Target, the plasmid stabilization system protein ParE from Belliella: MNYKVVWTEEAEISLSEVIDYLDKKWYQKQVLRFLEKLDKTISIVRETPLIYPEFGPLKVRRALINKQTSLFFKIEKDDIIILSVRDNKRSPRF

Starting binder, a nanobody of 122 residues: EVQLQASGGGFVQPGGSLRLSCAASGSDIGNRPMGWFRQAPGKEREFVSAILSLSSGSSYYADSVKGRFTISRDNSKNTVYLQMNSLRAEDTATYYCAPITADILDMPDDYWGQGTQVTVSS

Predicted structure:
Amino acid sequence: MNYKVVWTEEAEISLSEVIDYLDKKWYQKQVLRFLEKLDKTISIVRETPLIYPEFGPLKVRRALINKQTSLFFKIEKDDIIILSVRDNKRSPRF
Amino acid sequence: EVQLQASGGGFVQPGGSLRLSCAASGSDIGNRPMGWFRQAPGKEREFVSAILSLSSGSSYYADSVKGRFTISRDNSKNTVYLQMNSLRAEDTATYYCAPITADILDMPDDYWGQGTQVTVSS
């Protein structure tokens, strides 16, 4: 089944915050590496979202982007809803 | 195997607008993240904006262009766009498009081609 990827406003904001942090602390190369990895991660999530276990009672799932950052999403009908992009050391907001 | 052609540059006064196009041939760019880069005389090439693959969605902007530039794509035309508004003198550069990879800024000059010149001047 081919899922459509849909971004929430919170997810867009949280992505921007992650990238702003990387840009301030690291070279542009780190931002580009992150964007490449994010895109590949979303592609895998889109193809096989059910391999990611549900976290908590709200049907949230987590995919690791890298050692420091995770993608949080849920499945609704034919859609994958990107909920947030977060540092692994921070508590999820769900 | 993919050929990318950036176009749409020109002369514009500060505060003006331009729309750049990055047309691809040879393969479909909808399945890869794409970006805009620029190089001013005497400076290193720098990242400007990215748009993820069509199926992934979402866009990102360097701080220097946030709120002024908008990246978009039209997959039916195999093309990525950069709408540049509120242009400033510091936006003067040759603009290039390329796929987003970790090592893209390390690629040699002949990888990037000619780009499209944007000149913002009174």
């Amino acid at each position: 089944m081919n899922y459509k990827v849909v971004w929430t406003e919170e997810a867009e904001i949280s992505l921007s915050e992650v990238i702003d942090y990387l840009d301030k602390k690291w070279y542009q190369k780190q931002v580009l590496r992150f964007l490449e990895k994010l895109d590949k991660t979303i592609s895998i999530v889109r193809e096989t979202p059910l391999i990611y276990p549900e976290f908590g009672p709200l049907k949230v799932r987590r995919a690791l982007i890298n050692k420091q950052t995770s993608l949080f999403f849920k499945i609704e009908k034919d859609d994958i809803i990107i909920l947030s992009v977060r540092d692994n050391k921070r508590s999820p907001r769900f | 195997e993919v050929q990318l052609q950036a176009s749409g540059g020109g002369f514009v006064q500060p505060g003006g607008s331009l729309r750049l196009s990055c047309a691809a041939s040879g393969s479909d760019i909808g399945n890869r993240p794409m970006g805009w880069f620029r190089q001013a005389p005497g400076k290193e090439r720098e990242f400007v904006s990215a748009i993820l693959s069509l199926s992934s969605g979402s866009s990102y902007y360097a701080d220097s262009v946030k709120g002024r530039f908008t990246i978009s794509r039209d997959n039916s035309k195999n093309t990525v766009y950069l709408q540049m508004n509120s242009l400033r003198a510091e936006d003067t550069a040759t603009y290039y498009c390329a796929p987003i990879t970790a090592d893209i800024l390390d690629m040699p000059d002949d990888y990037w081609g000619q780009g499209t010149q944007v000149t913002v001047s009174s």

The site is a mostly helical face of ParE, with hydrophobic L15, I19, L32 and L35, charged E12, K29, E36, D39 and R46, and W7 on a neighboring strand. The nanobody meets it with all three CDR loops and part of its framework. Numbering is sequential along each chain, not by an antibody scheme, and every mutation is in the binder. All structures and binding outcomes here are computer predictions, with no experiment behind them.

How does L54G+I104V compare with the starting design?

Predicted affinity rises, and this mutant becomes the current lead. Position 54 in CDR2 makes no lasting target contact as leucine or glycine, and position 104 in CDR3 only grazes target L32 as either residue. Binder S55 and S56 even lose contacts with target R46, W7 and D39, so the contacts do not explain the gain.

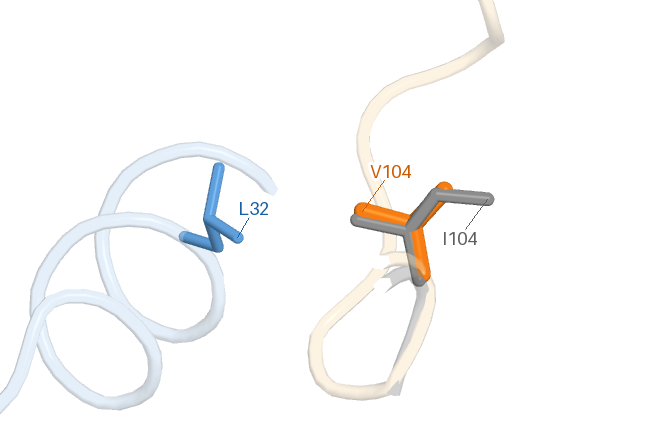
I104V beside target L32, with the old side chain in gray, the new one in orange and target residues in blue. The close-ups each come from a single predicted structure, whose polar contacts are dashed; a bond that most other predictions lack is treated as absent in the text.

What does P33A+G57T do to the current lead?

The pair is computed to be favorable and is carried forward. In CDR1, A33 keeps the proline's packing against target D39 and adds a backbone hydrogen bond, plausibly because alanine has the amide hydrogen that proline lacks. In CDR2, T57 gains a backbone hydrogen bond to target E12, where glycine had no stable contact. Either change could be responsible.

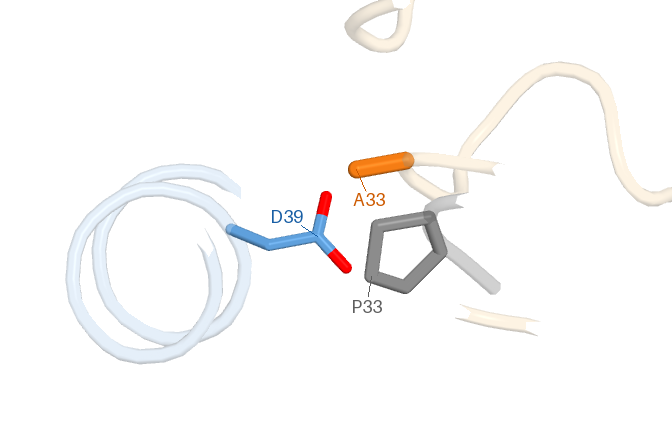
P33A beside target D39.

How does N31S+T101A fare?

It is a poorer predicted binder and is set aside. N31 in CDR1 rests against target R46, and T101 in CDR3 against target E36, but their smaller replacements only brush the surface. Binder D103 also loses its salt bridge to target K29. The shorter side chains probably lack the needed reach.

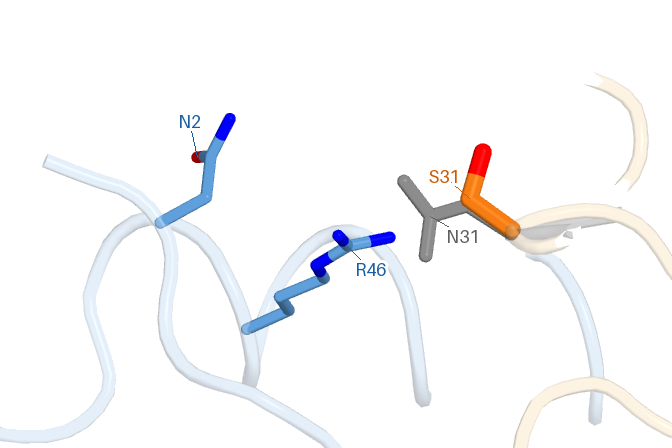
N31S with target N2 and R46.

What happens with N31D?

Predicted affinity rises, giving a new current lead. Aspartate is nearly the same shape as asparagine but carries a negative charge, and it turns the packing against target R46 into a salt bridge. With no other mutation present, that charge pairing is the likely cause.

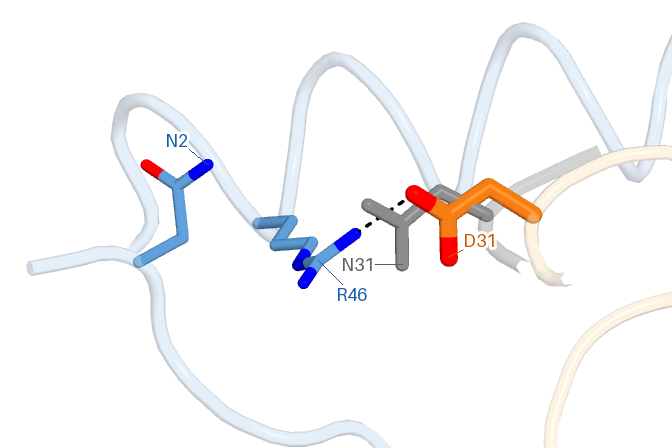
N31D with target N2 and R46.

What is the effect of T57S+I100S?

Predicted affinity falls sharply, and the mutant is dropped. In the current lead, T57 hydrogen-bonds to target E12 through its backbone, and I100 in CDR3 lies against target L32 and L35. The mutant cannot be placed reliably on the target, so its contacts are unknown. A small polar serine may cover those leucines poorly, though the two mutations are not separated.

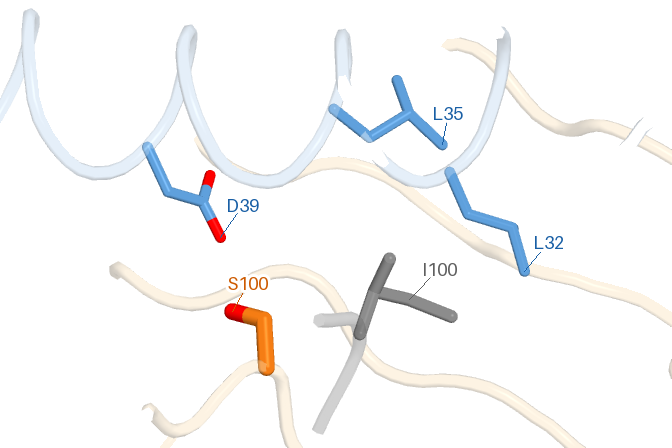
I100S, overlaid on the current lead's pose, with target L32, L35 and D39.

How does S58R+D103H compare?

This pair is computed to be strongly unfavorable. S58 in CDR2 hydrogen-bonds to target E12 and touches L15. Arginine keeps the L15 contact but bonds to target S16 instead, forming no salt bridge with E12. In CDR3, H103 gives up the aspartate's salt bridge to target K29 and merely skims L32. Both lost polar contacts may contribute, and the current lead stands.

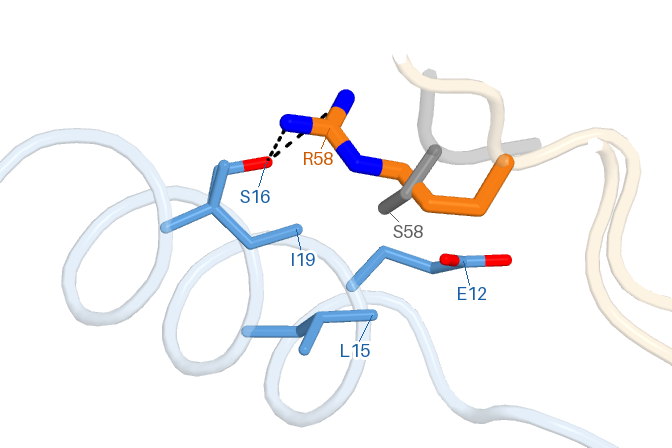
S58R with target E12, L15, S16 and I19.

What comes of R32K+S53N?

The mutant is a much poorer predicted binder and is not kept. Binder position 32 in CDR1 has only a faint contact with target D39, as either arginine or lysine. In CDR2, N53 trades the serine's hydrogen bond to D39 for a backbone bond to target W7 and packing on I42. Binder L52, S58 and Y60 each lose a contact, suggesting that these modest substitutions unsettle the surrounding fit.

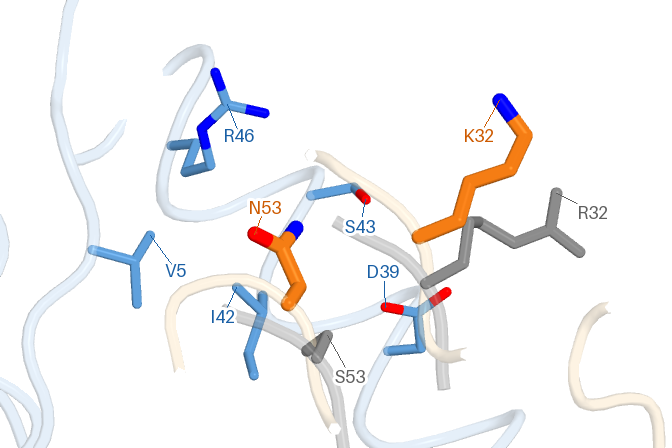
R32K+S53N with target V5, D39, I42, S43 and R46.

What does S56N+D103G do?

Predicted affinity falls, so the current lead stays. S56 in CDR2 sits against target W7 and hydrogen-bonds to E12, while D103 pairs with target K29. Neither replacement holds a target contact. This is a second setback involving loss of the K29 bridge, which hints at its value without isolating it.

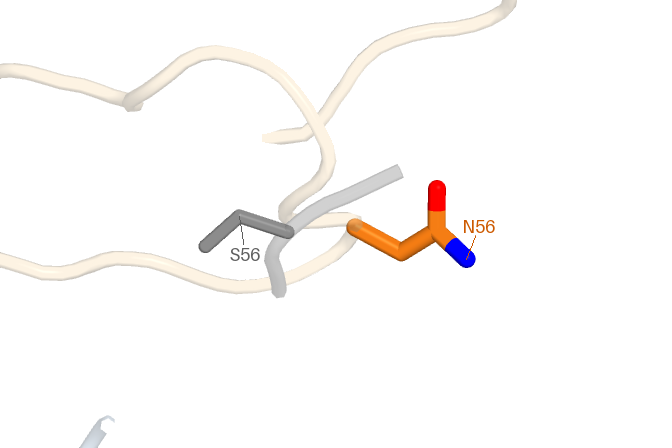
S56N, with the current lead overlaid on the mutant's pose and no target residue near enough to draw.

How does D31G fare?

It is computed to be highly unfavorable and is discarded. Glycine has no side chain to pair with target R46 and hardly reaches it or D39. Hydrogen bonds from binder S53 to target D39 and from binder S56 to target E12 also vanish. The aspartate may therefore help position the binder as well as supply a charge.

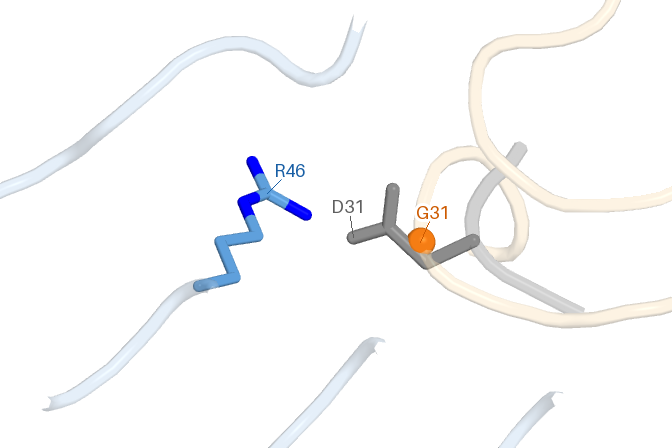
D31G beside target R46.

What follows from S58D+I100L?

Predicted affinity falls steeply, and the current lead is unchanged. D58 puts a negative charge against target E12, where serine offered a hydrogen bond. L100 still touches target L32 and L35, as isoleucine did. The binder shifts on the target, losing the bridge from its D31 to R46 and the backbone bond from its A33 to D39. Charge repulsion is a plausible cause, but the leucine may share the blame.

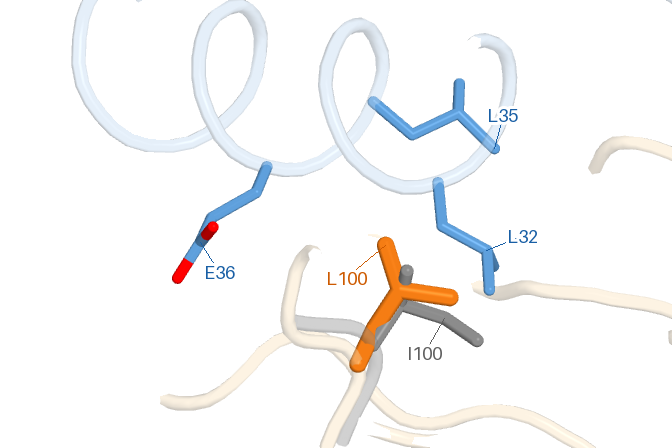
I100L with target L32, L35 and E36.

How does T57A+I100K compare?

It is a far poorer predicted binder and is rejected. No dependable pose emerges, so the fate of the bond from binder position 57 to target E12 is unknown. Lysine brings a charge to where I100 meets target L32 and L35, which is probably costly, although T57A could also matter.

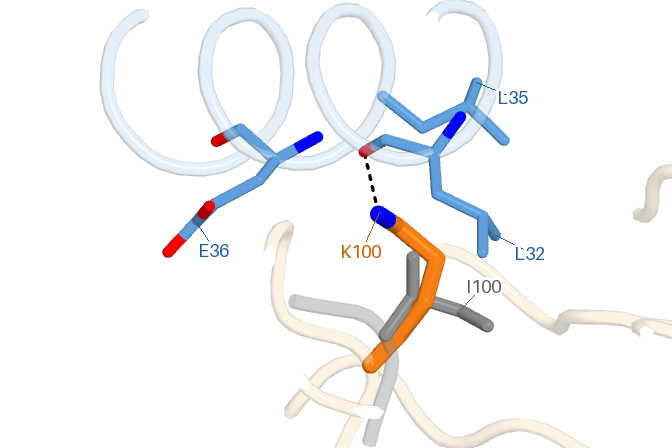
I100K with target L32, L35 and E36.

What is the effect of D31P?

Predicted affinity falls a long way, and D31 is retained. Proline loses the salt bridge and makes only glancing contact with target R46 and D39, while binder S56 and T57 lose their hydrogen bonds to target E12. Flexible glycine and rigid proline both do badly here, which points to the missing carboxylate as a shared cause.

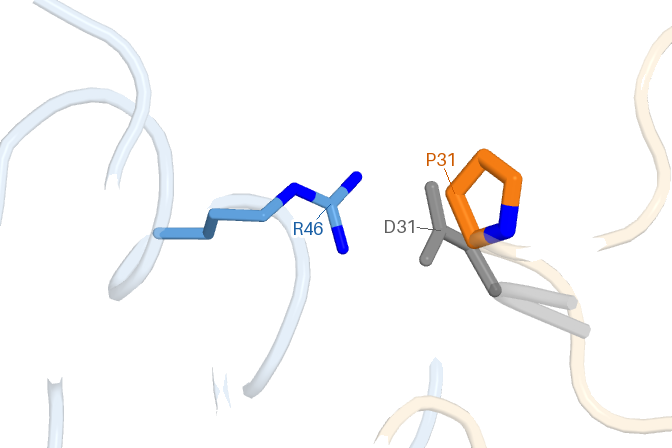
D31P beside target R46.

What does L52V+S58G do?

This mutant is a better predicted binder and becomes the current lead. In CDR2, V52 keeps the leucine's contact with target L15 and exchanges L35 for W7. G58 gives up the serine's contacts with target E12 and L15, and binder S53 and S56 lose hydrogen bonds too. However, binder R32 gains a salt bridge to target D39, and binder D31 and A33 add packing on R46 and D39. Trimming CDR2 may let CDR1 settle closer, though neither mutation can be credited alone.

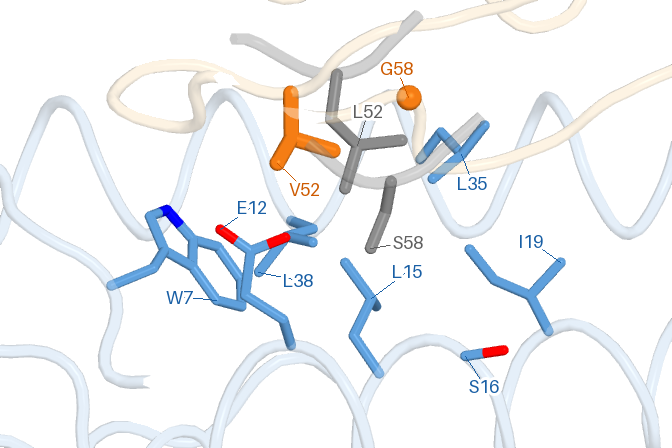
L52V+S58G with target W7, E12, L15, S16, I19, L35 and L38.

How does T101Y fare?

Predicted affinity is essentially unchanged, and T101 stays. Tyrosine leans on target E36 as threonine does. Nearby, binder I100 gains contact with target L35, while binder Y60 loses L32. The position seems to have room for a ring without profiting from it.

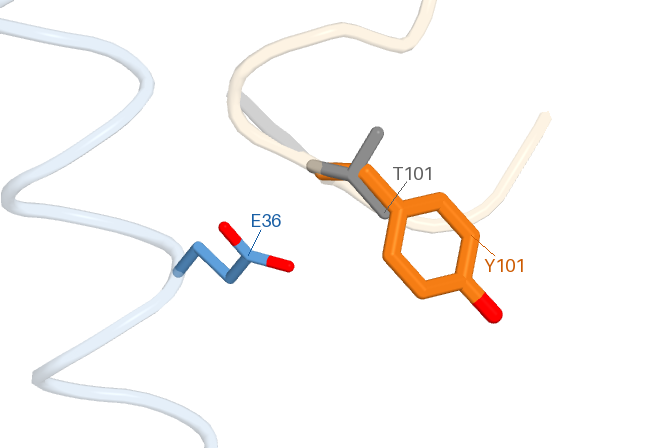
T101Y beside target E36.

What happens with V52F+I100L?

The pair is computed to be very unfavorable and is left behind. F52 keeps the valine's contacts with target W7 and L15 and adds L35, L38 and D39, while position 100 moves from target L32 to L35. Yet binder R32 loses its salt bridge to D39, and binder A33 its backbone bond. The bulky ring may push CDR1 away, but I100L has now appeared in two large setbacks and could contribute.

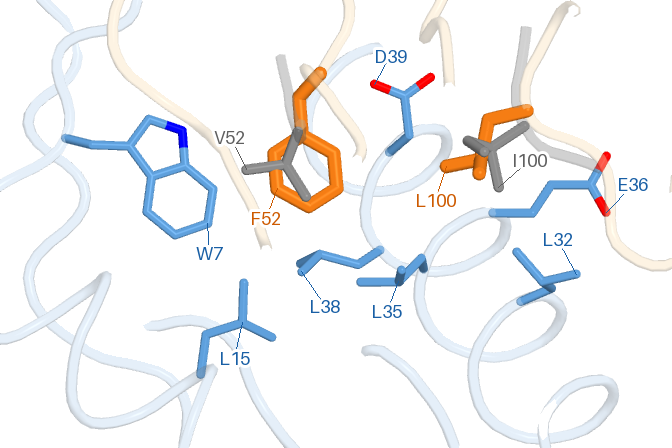
V52F+I100L with target W7, L15, L32, L35, E36, L38 and D39.

How does T57H compare?

Predicted affinity stays about level, and the current lead is kept. T57 hydrogen-bonds to target E12, whereas histidine only just reaches it. That bond appears dispensable in this design, perhaps because binder S55 also bonds to E12 in the current lead.

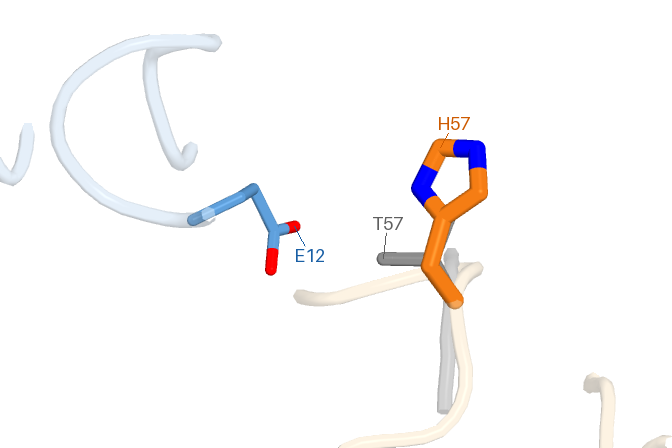
T57H beside target E12.

The best design overall carries N31D+P33A+L52V+L54G+G57T+S58G+I104V. It is a far better predicted binder than the start, and its interface is modelled with confidence.

Its sequence: EVQLQASGGGFVQPGGSLRLSCAASGSDIGDRAMGWFRQAPGKEREFVSAIVSGSSTGSYYADSVKGRFTISRDNSKNTVYLQMNSLRAEDTATYYCAPITADVLDMPDDYWGQGTQVTVSS

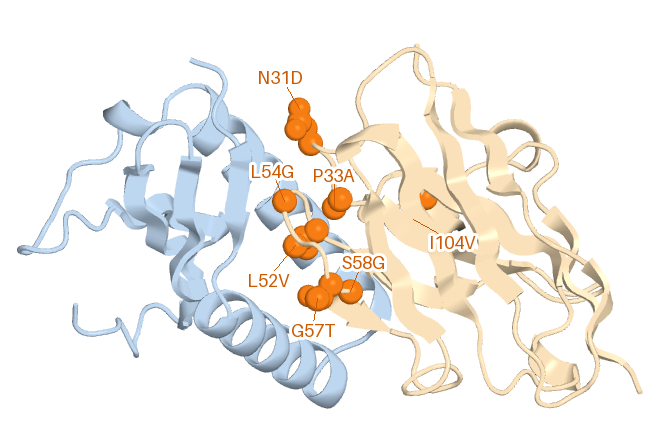
The whole final complex, with the target in pale blue, the binder in pale orange and side chains that differ from the start as orange spheres.

The predictions favor a hydrophobic center flanked by matched charges. The clearest preference is for aspartate at binder position 31, facing target R46. Binder R32 and the backbone of A33 engage target D39, while binder D103 and D106 pair with target K29. In the center, binder F47 and I100 cover target L32, and framework Y60 spans target I19, V31, L32 and L35 and hydrogen-bonds to D23.

Near target W7, E12 and L15, the predictions favor a compact CDR2, with valine at 52, glycine at 58 and serines at 53 and 55 making hydrogen bonds. Binder position 57 tolerates histidine, and 101 tolerates tyrosine. The changes most clearly disfavored are glycine or proline at 31. On the weaker evidence of paired mutations, the predictions also argue against a bulky ring at 52, either charge at 58, replacing I100 and removing the acid at 103.